Side-chain recognition between a minibinder and a coil containing protein

The starting design was a helical minibinder of 80 residues that lay against a mostly helical surface of its target, a coil containing protein. All structures and outcomes described here came from a structure prediction model, and real binding may differ.

Target sequence: MLKSYKCHKEVLARPMTRGEYNEYRGWTMPEDEDPSDQGYLVEYPDSPTTGMPEGHTNYISWSPKEQFENGYFHLPEQEDLTGIMRYFAYKHLPEKLQKVSKPVGDLSLLMNELPDGPEKSAGLRKLLEAKDCFVRAALG

Starting design: GEEESEDEKYMDEEEAREFLAMIKRNLTGNFKVYRKHGVSPDAIRNAALEFVELVAEEYRPELRRKVREAYRKLVEEASQ

This is the structural model for those sequences.
């Protein structure tokens, strides 16, 4: 019986068409596939493997755009955060506290994609207080 | 649609009051918990003061001087 799990692992990716990816791998693309299909080259840092193109020691794949964007969102550099989002930065914290603060910071990035307006702003402020409470709780 | 105003970009009066109330609660909690775990009061105070501009940026430009003053006062009150 299969049980449900949720992944917290991150990937590296960049835009790449199906045709570009097949050329990148040195593969002959099947005739029934469209080389202009939009998508992403995806690298899995936790999956070391051999036989990948030069510059990759980890497994890579190609994912169609819609499939990838339904499953992932971009994580900006902490230094690039602006406004209230700066309060959700966590990478400078000890690892124990990052386990608490990172999920909230990632949620704040997702919620920040909502339309600008007073409800989003209020929600982010409340989420920030919640994050600070959880960090203090983790300290005990 | 209609042109959006700068007023919709910033907090209204009730939101602004609630934000400072939340800041006060967080400062109080930080001083209580971090001192318990051996962080010096001066270190906590200095770290909190690094955020004065970030707090002020949430407010309309014309309020920021008063907000900076209020924030610094809240940090001092929480440190006692």
């Amino acid at each position: 019986m299969l049980k449900s799990y949720k992944c917290h692992k991150e990937v590296l990716a960049r835009p790449m068409t199906r045709g570009e990816y097949n050329e990148y791998r040195g593969w002959t693309m099947p005739e029934d596939e469209d080389p202009s299909d939009q998508g992403y080259l995806v690298e899995y840092p936790d999956s070391p493997t051999t036989g990948m193109p030069e510059g990759h020691t980890n497994y890579i794949s190609w994912s169609p755009k819609e499939q990838f964007e339904n499953g992932y969102f971009h994580l900006p550099e902490q230094e690039d955060l602006t406004g209230i989002m700066r309060y959700f930065a966590y990478k400078h914290l000890p690892e124990k506290l990052q386990k608490v603060s990172k999920p909230v910071g990632d949620l704040s990035l997702l919620m920040n994609e909502l339309p600008d307006g007073p409800e989003k702003s209020a929600g982010l402020r409340k989420l920030l207080e919640a994050k600070d409470c959880f960090v203090r709780a983790a300290l005990g | 649609g209609e042109e959006e105003s700068e007023d919709e970009k910033y907090m209204d009066e009730e939101e602004a009051r609630e934000f400072l109330a939340m800041i006060k609660r967080n400062l109080t909690g930080n001083f209580k918990v971090y001192r318990k775990h051996g962080v010096s009061p001066d270190a906590i105070r200095n770290a909190a003061l690094e955020f004065v501009e970030l707090v002020a940026e949430e407010y309309r430009p014309e309020l920021r001087r008063k907000v900076r003053e209020a924030y610094r006062k809240l940090v001092e009150e929480a440190s006692q």

The binder's second helix ran along the target from R125 to G140. Binder E15 and R25 formed salt bridges with target R125 and E129, binder N26 and N30 hydrogen-bonded to target R136, and binder V33, Y34 and H37 gathered around target L139. From the third helix, F51 and L54 rested on target Y87.

Each step made two replacements in the reference, the best design up to that point. Residues below belong to the binder unless assigned to the target.

The first step changed N to Q at position 30 and E to Y at position 58, and was computed to be strongly unfavorable. N30 had hydrogen-bonded to target R136, and E58 to the backbone of target I84. A longer amide and a bulky ring may have spoiled these bonds, but the variant could not be placed reliably.

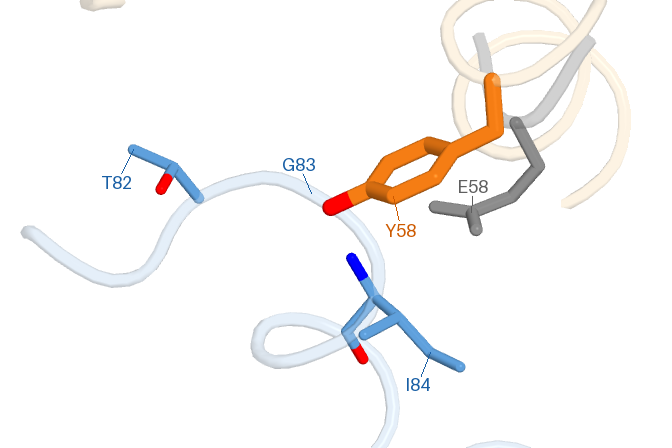
E to Y at position 58 beside target T82, G83 and I84, with the old side chain gray, the new one orange and target residues blue. Here and below, any dashes link polar atoms that lie close in one sampled model; only those that persist from model to model count as bonds in the text.

With N to H at position 26 and N to V at position 30, the design was predicted to bind far worse. No dependable arrangement emerged. The asparagines had supplied hydrogen bonds to target D132 and R136, which a valine side chain cannot make and histidine would make with a different geometry.

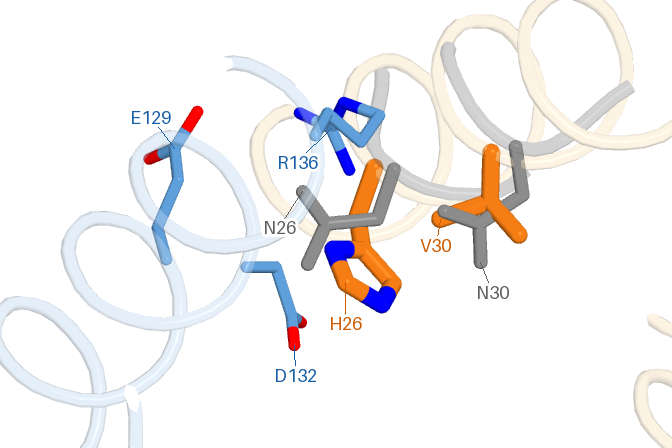
N to H at position 26 and N to V at position 30, with target E129, D132 and R136.

Replacing Y with F at position 34 and E with Y at position 58 gave a design inferior by the score. Y34 had leaned on target L139, and E58 had bonded to the target backbone. The variant's placement was uncertain, so neither replacement could be singled out.

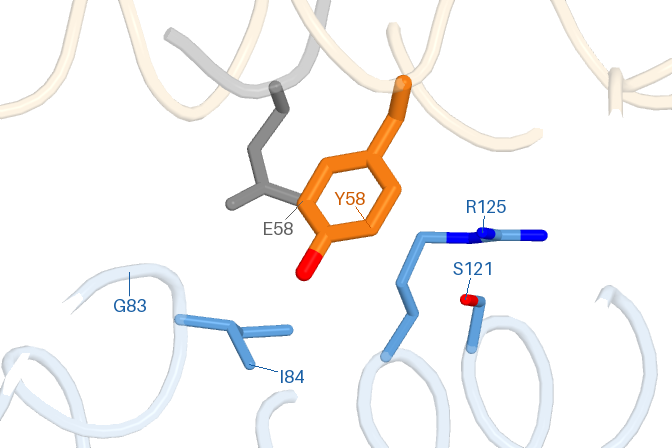
E to Y at position 58, with target G83, I84, S121 and R125.

V to I at position 33, together with K to I at position 36, was predicted to be very damaging. V33 had fitted against target R136 and L139, while K36 had hydrogen-bonded to the backbone of target G140. Crowding or loss of the lysine's amine might explain why no convincing complex was found.

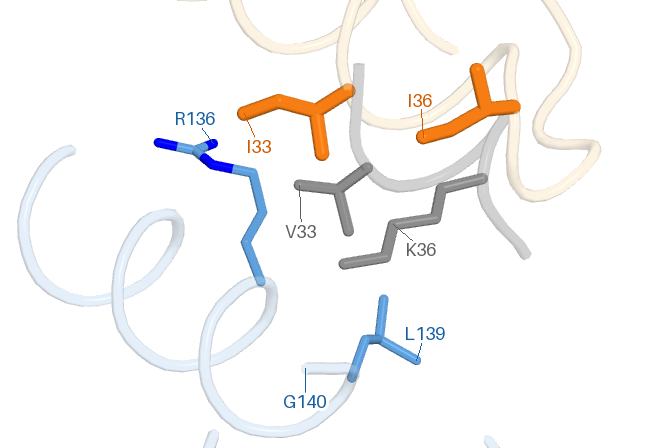
V to I at position 33 and K to I at position 36, with target R136, L139 and G140.

E to D at position 15 and F to Y at position 51 were computed to be favorable, and the variant became the reference. The shorter acid kept the salt bridge to target R125, and tyrosine kept a ring against target Y87. Both preserved the existing chemistry, and the contacts did not explain the gain.

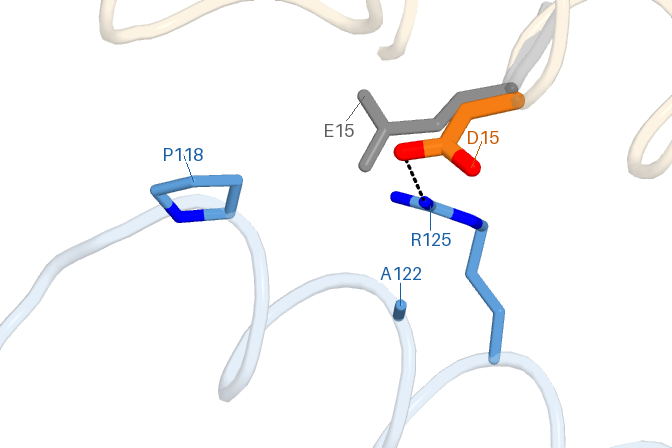
E to D at position 15, with target P118, A122 and R125.

The next step, M to K at position 22 with Y to F at position 34, was predicted to be harmful. F34 reached target V135 and R136 as well as L139, but lysine only grazed target E129, where methionine had packed. The binder shifted and lost the salt bridges of D15 and R25. A positive charge near a target acid thus did not guarantee an ion pair.

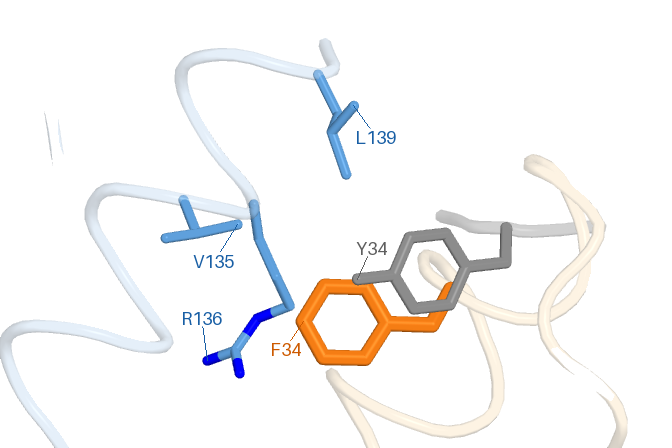
Y to F at position 34, with target V135, R136 and L139.

K to G at position 36 and E to R at position 57 made the design far inferior by the score. The replacements removed the amine available to target G140 and reversed the charge that had paired with target R86. Repulsion was plausible, although there was no trustworthy geometry to confirm it.

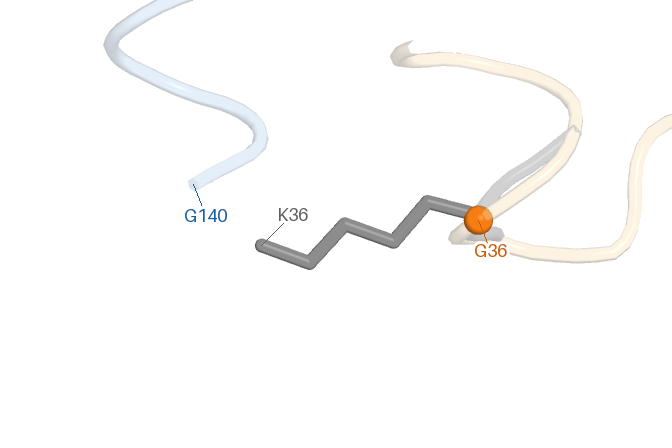
K to G at position 36, with target G140.

E to R at position 18 and F to H at position 19 were computed to be highly unfavorable. E18 had sat at the fringe of target K126, and F19 had covered target R125. The variant found no clear seat, perhaps because this basic patch suited neither another positive charge nor a smaller, more polar ring.

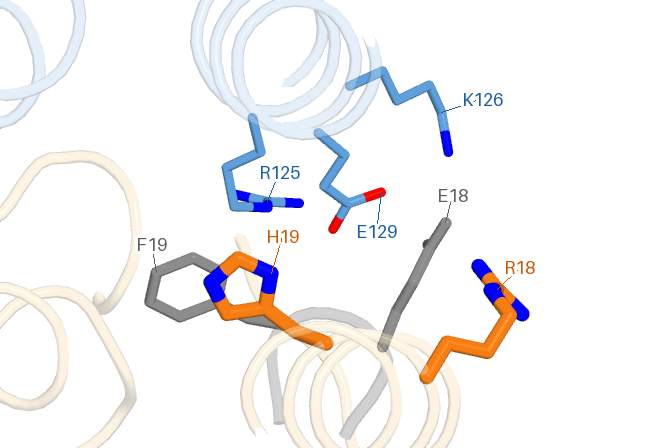
E to R at position 18 and F to H at position 19, with target R125, K126 and E129.

With Y to F at position 34 and L to V at position 54, the design was predicted to bind better, and both replacements were carried forward. F34 spread across target V135, R136 and L139, a largely nonpolar patch that plausibly suited a ring without a hydroxyl. V54 met target G83 and I84, whereas leucine had met target R86 and Y87. The binder moved, giving up the D15 and R25 salt bridges while bringing M11, M22 and I23 onto target P118, K126 and E129, respectively.

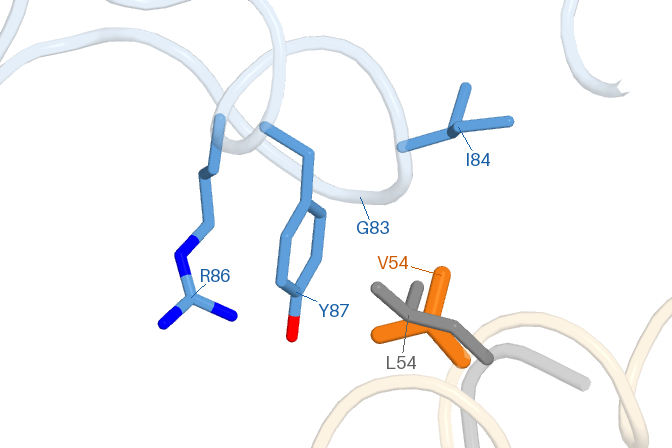
L to V at position 54, with target G83, I84, R86 and Y87.

A to G at position 21 and F to Y at position 34 were predicted to be very harmful. Of the patch that phenylalanine had covered, tyrosine retained only target L139. Position 21 made no lasting contact in either form, but glycine may have weakened the second helix.

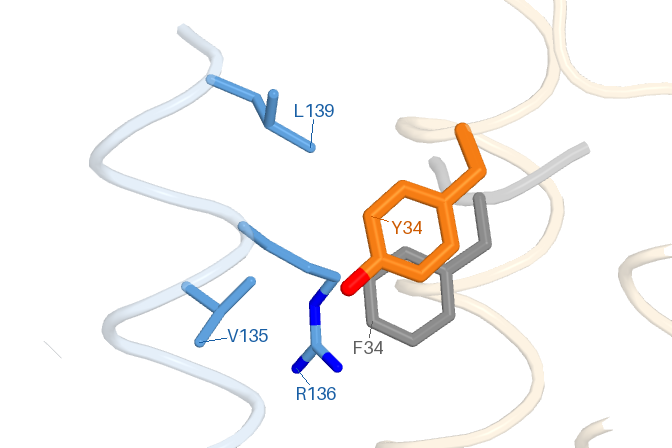
F to Y at position 34, with target V135, R136 and L139.

F to M at position 34, paired with E to L at position 50, was markedly inferior by the score. Methionine did not hold the target patch around V135 and L139, and leucine lost the glutamate's faint contact with target R86 and Y87. The binder shifted, and a flexible chain seemed a poor substitute for the flat ring.

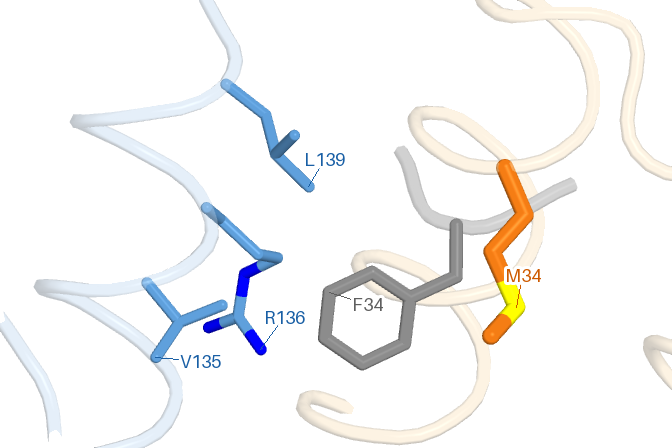
F to M at position 34, with target V135, R136 and L139.

V to L at position 54 and Y to P at position 59 were predicted to be severely damaging. Leucine returned to target R86 and Y87 as the binder moved, and the packing of M11 and I23 disappeared. Y59 had only brushed target R125, so any cost of proline may have come from distorting the fourth helix.

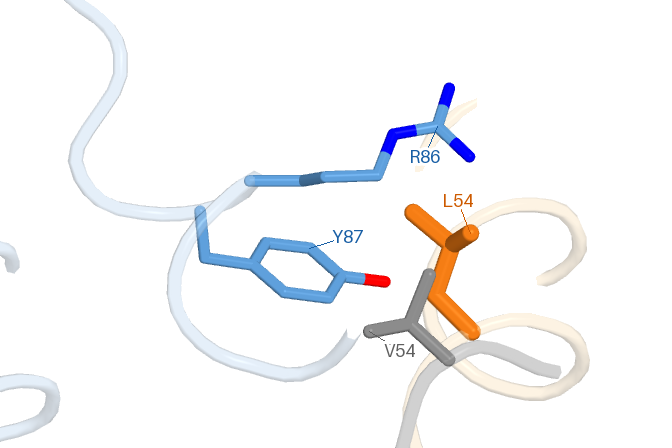
V to L at position 54, with target R86 and Y87.

A variant with A to F at position 47 and V to L at position 54 was predicted to bind much worse. Leucine touched target G83, I84 and Y87, but F47 found no stable partner where alanine had skimmed target Y87. E18 also lost a salt bridge with target K126. The large ring may have been hard to accommodate on the third helix.

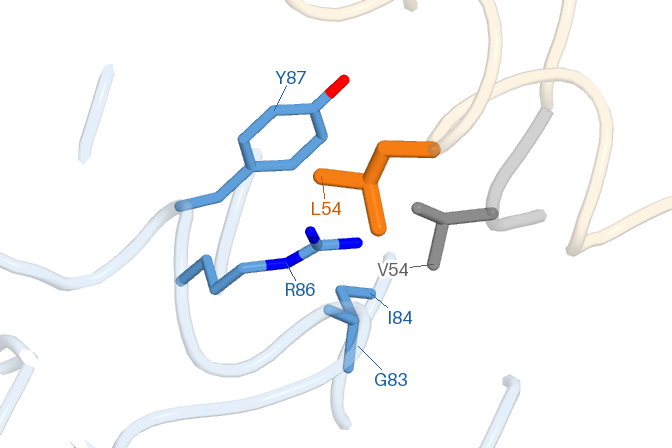
V to L at position 54, with target G83, I84, R86 and Y87.

F to Y at position 34 and Y to R at position 51 were computed to be unfavorable. Position 34 lost target V135. Arginine stayed on target Y87 and gained a salt bridge with target D132, but it gave up packing on target I84 and L128 and approached the like charge of target K131. The new ion pair apparently did not repay these costs.

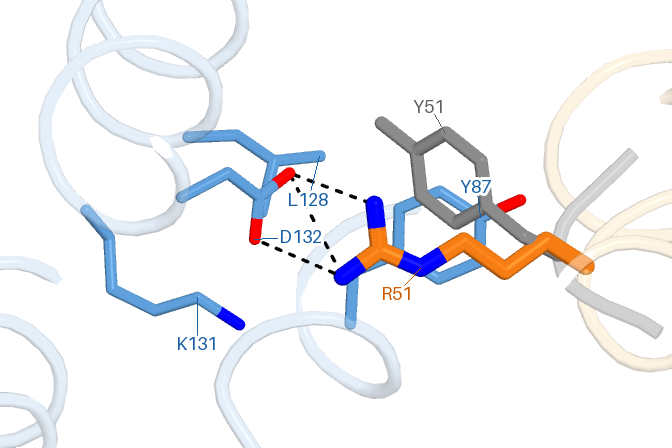
Y to R at position 51, with target Y87, L128, K131 and D132.

M to Y at position 11 and E to V at position 50 left the design far inferior by the score. From its loop, M11 had nestled against target P118 and A122, where a rigid ring may have fitted badly, and valine is generally a poor helix former. The complex was too uncertain to test either idea.

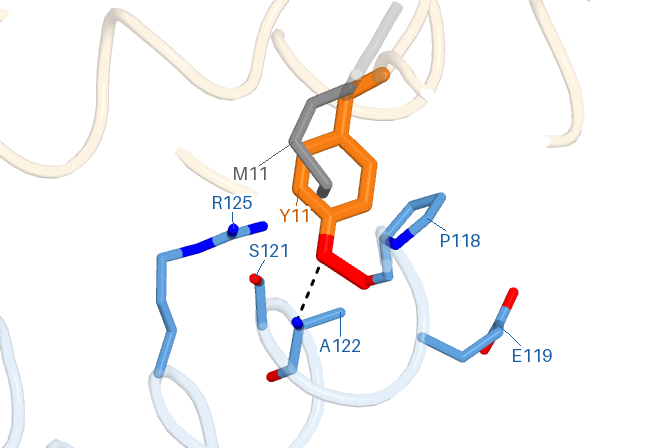
M to Y at position 11, with target P118, E119, S121, A122 and R125.

E to D at position 50 and E to V at position 58 were predicted to be highly damaging. In this reference, E58 formed a salt bridge with target R125. Valine instead lay against target I84, D50 made no persistent contact, and the binder shifted. D15 regained its bridge to target R125, apparently without making up the loss.

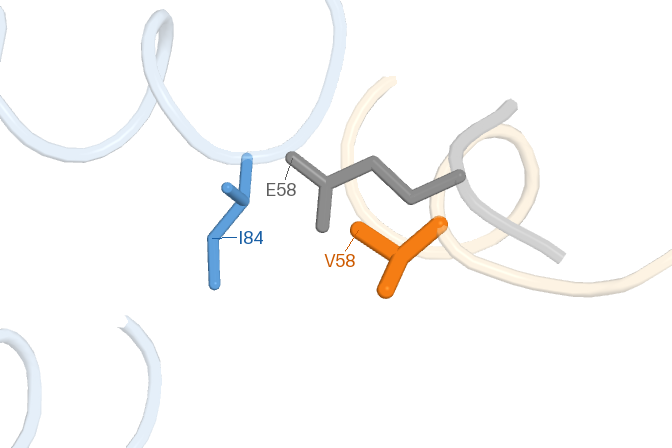
E to V at position 58, with target I84.

R to W at position 25 and Y to D at position 59 were computed to be very unfavorable. R25 had been close to the like charge of target R136, and Y59 was marginal to the interface. Any relief of repulsion may have been outweighed by tryptophan's bulk or by aspartate in a helix, though the model offered no reliable placement.

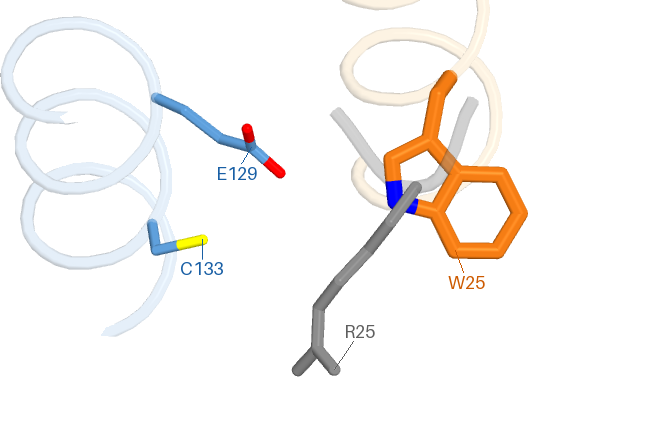
R to W at position 25, with target E129 and C133.

V to L at position 54 and A to P at position 56 were predicted to be advantageous, and this design became the reference. Leucine added target Y87 to valine's contacts with target G83 and I84. The binder resettled, bringing E6 of the first helix against target D116 despite their like charges, and D7 into a hydrogen bond with the backbone of target I84. P56 made no regular contact but may have stiffened its loop. Since the same leucine had accompanied large losses earlier, the companion replacement probably mattered.

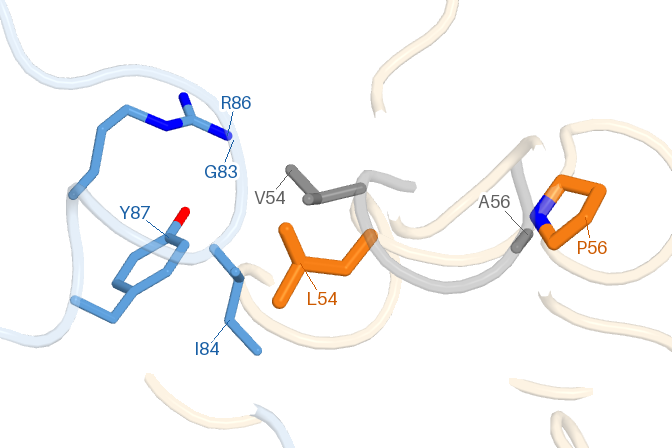
V to L at position 54 and A to P at position 56, with target G83, I84, R86 and Y87.

With R to E at position 25 and L to S at position 54, the design was predicted to bind far worse. Charge reversal removed the salt bridge that R25 had recovered with target E129. The small, polar serine remained against target Y87, with a backbone hydrogen bond, but no longer covered target G83 and I84. Either loss could have contributed.

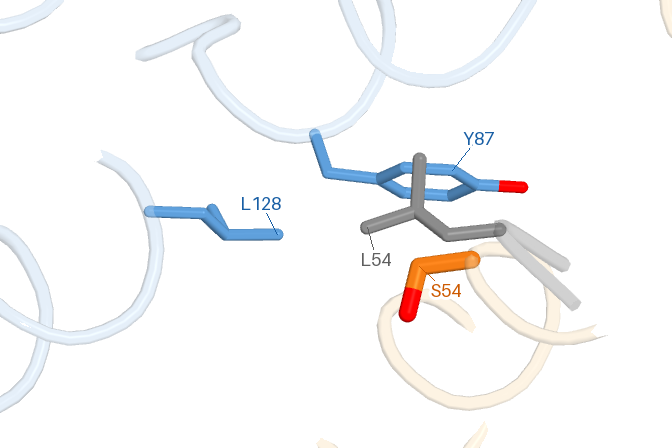
L to S at position 54, with target Y87 and L128.

The best design overall was the reference that introduced P56, and it was predicted to bind far better than the start. It carried E to D at position 15, Y to F at position 34, F to Y at position 51 and A to P at position 56, with position 54 back at leucine.

Final design: GEEESEDEKYMDEEDAREFLAMIKRNLTGNFKVFRKHGVSPDAIRNAALEYVELVPEEYRPELRRKVREAYRKLVEEASQ

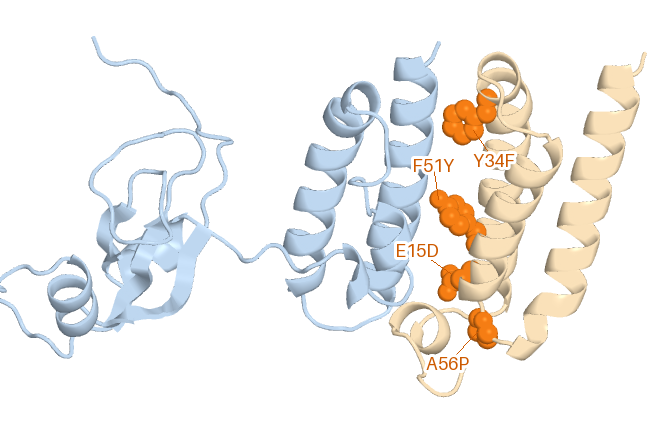
The whole final complex, with the target pale blue, the binder pale orange and side chains that differ from the start as orange spheres.

The predictions favored a polar center flanked by nonpolar packing, although paired replacements left individual contributions inferred. At the center, the short amides N26 and N30 served target D132 and R136, while E18 and R25 complemented target K126 and E129, and F19 and M22 lay on target R125 and E129. On one flank, the target patch of V135, R136 and L139 was covered best by phenylalanine at position 34, with V33, K36 and H37 holding the end of the target chain. On the other, Y51 packed on target Y87 and L128 and hydrogen-bonded to target D132, while position 54 suited leucine or valine, depending on its surroundings. Proline was accepted in the loop at position 56. The predictions disfavored designs that put proline or glycine into helices, reversed interface charges, replaced the central asparagines, or gave up the aromatic rings at positions 34 and 51.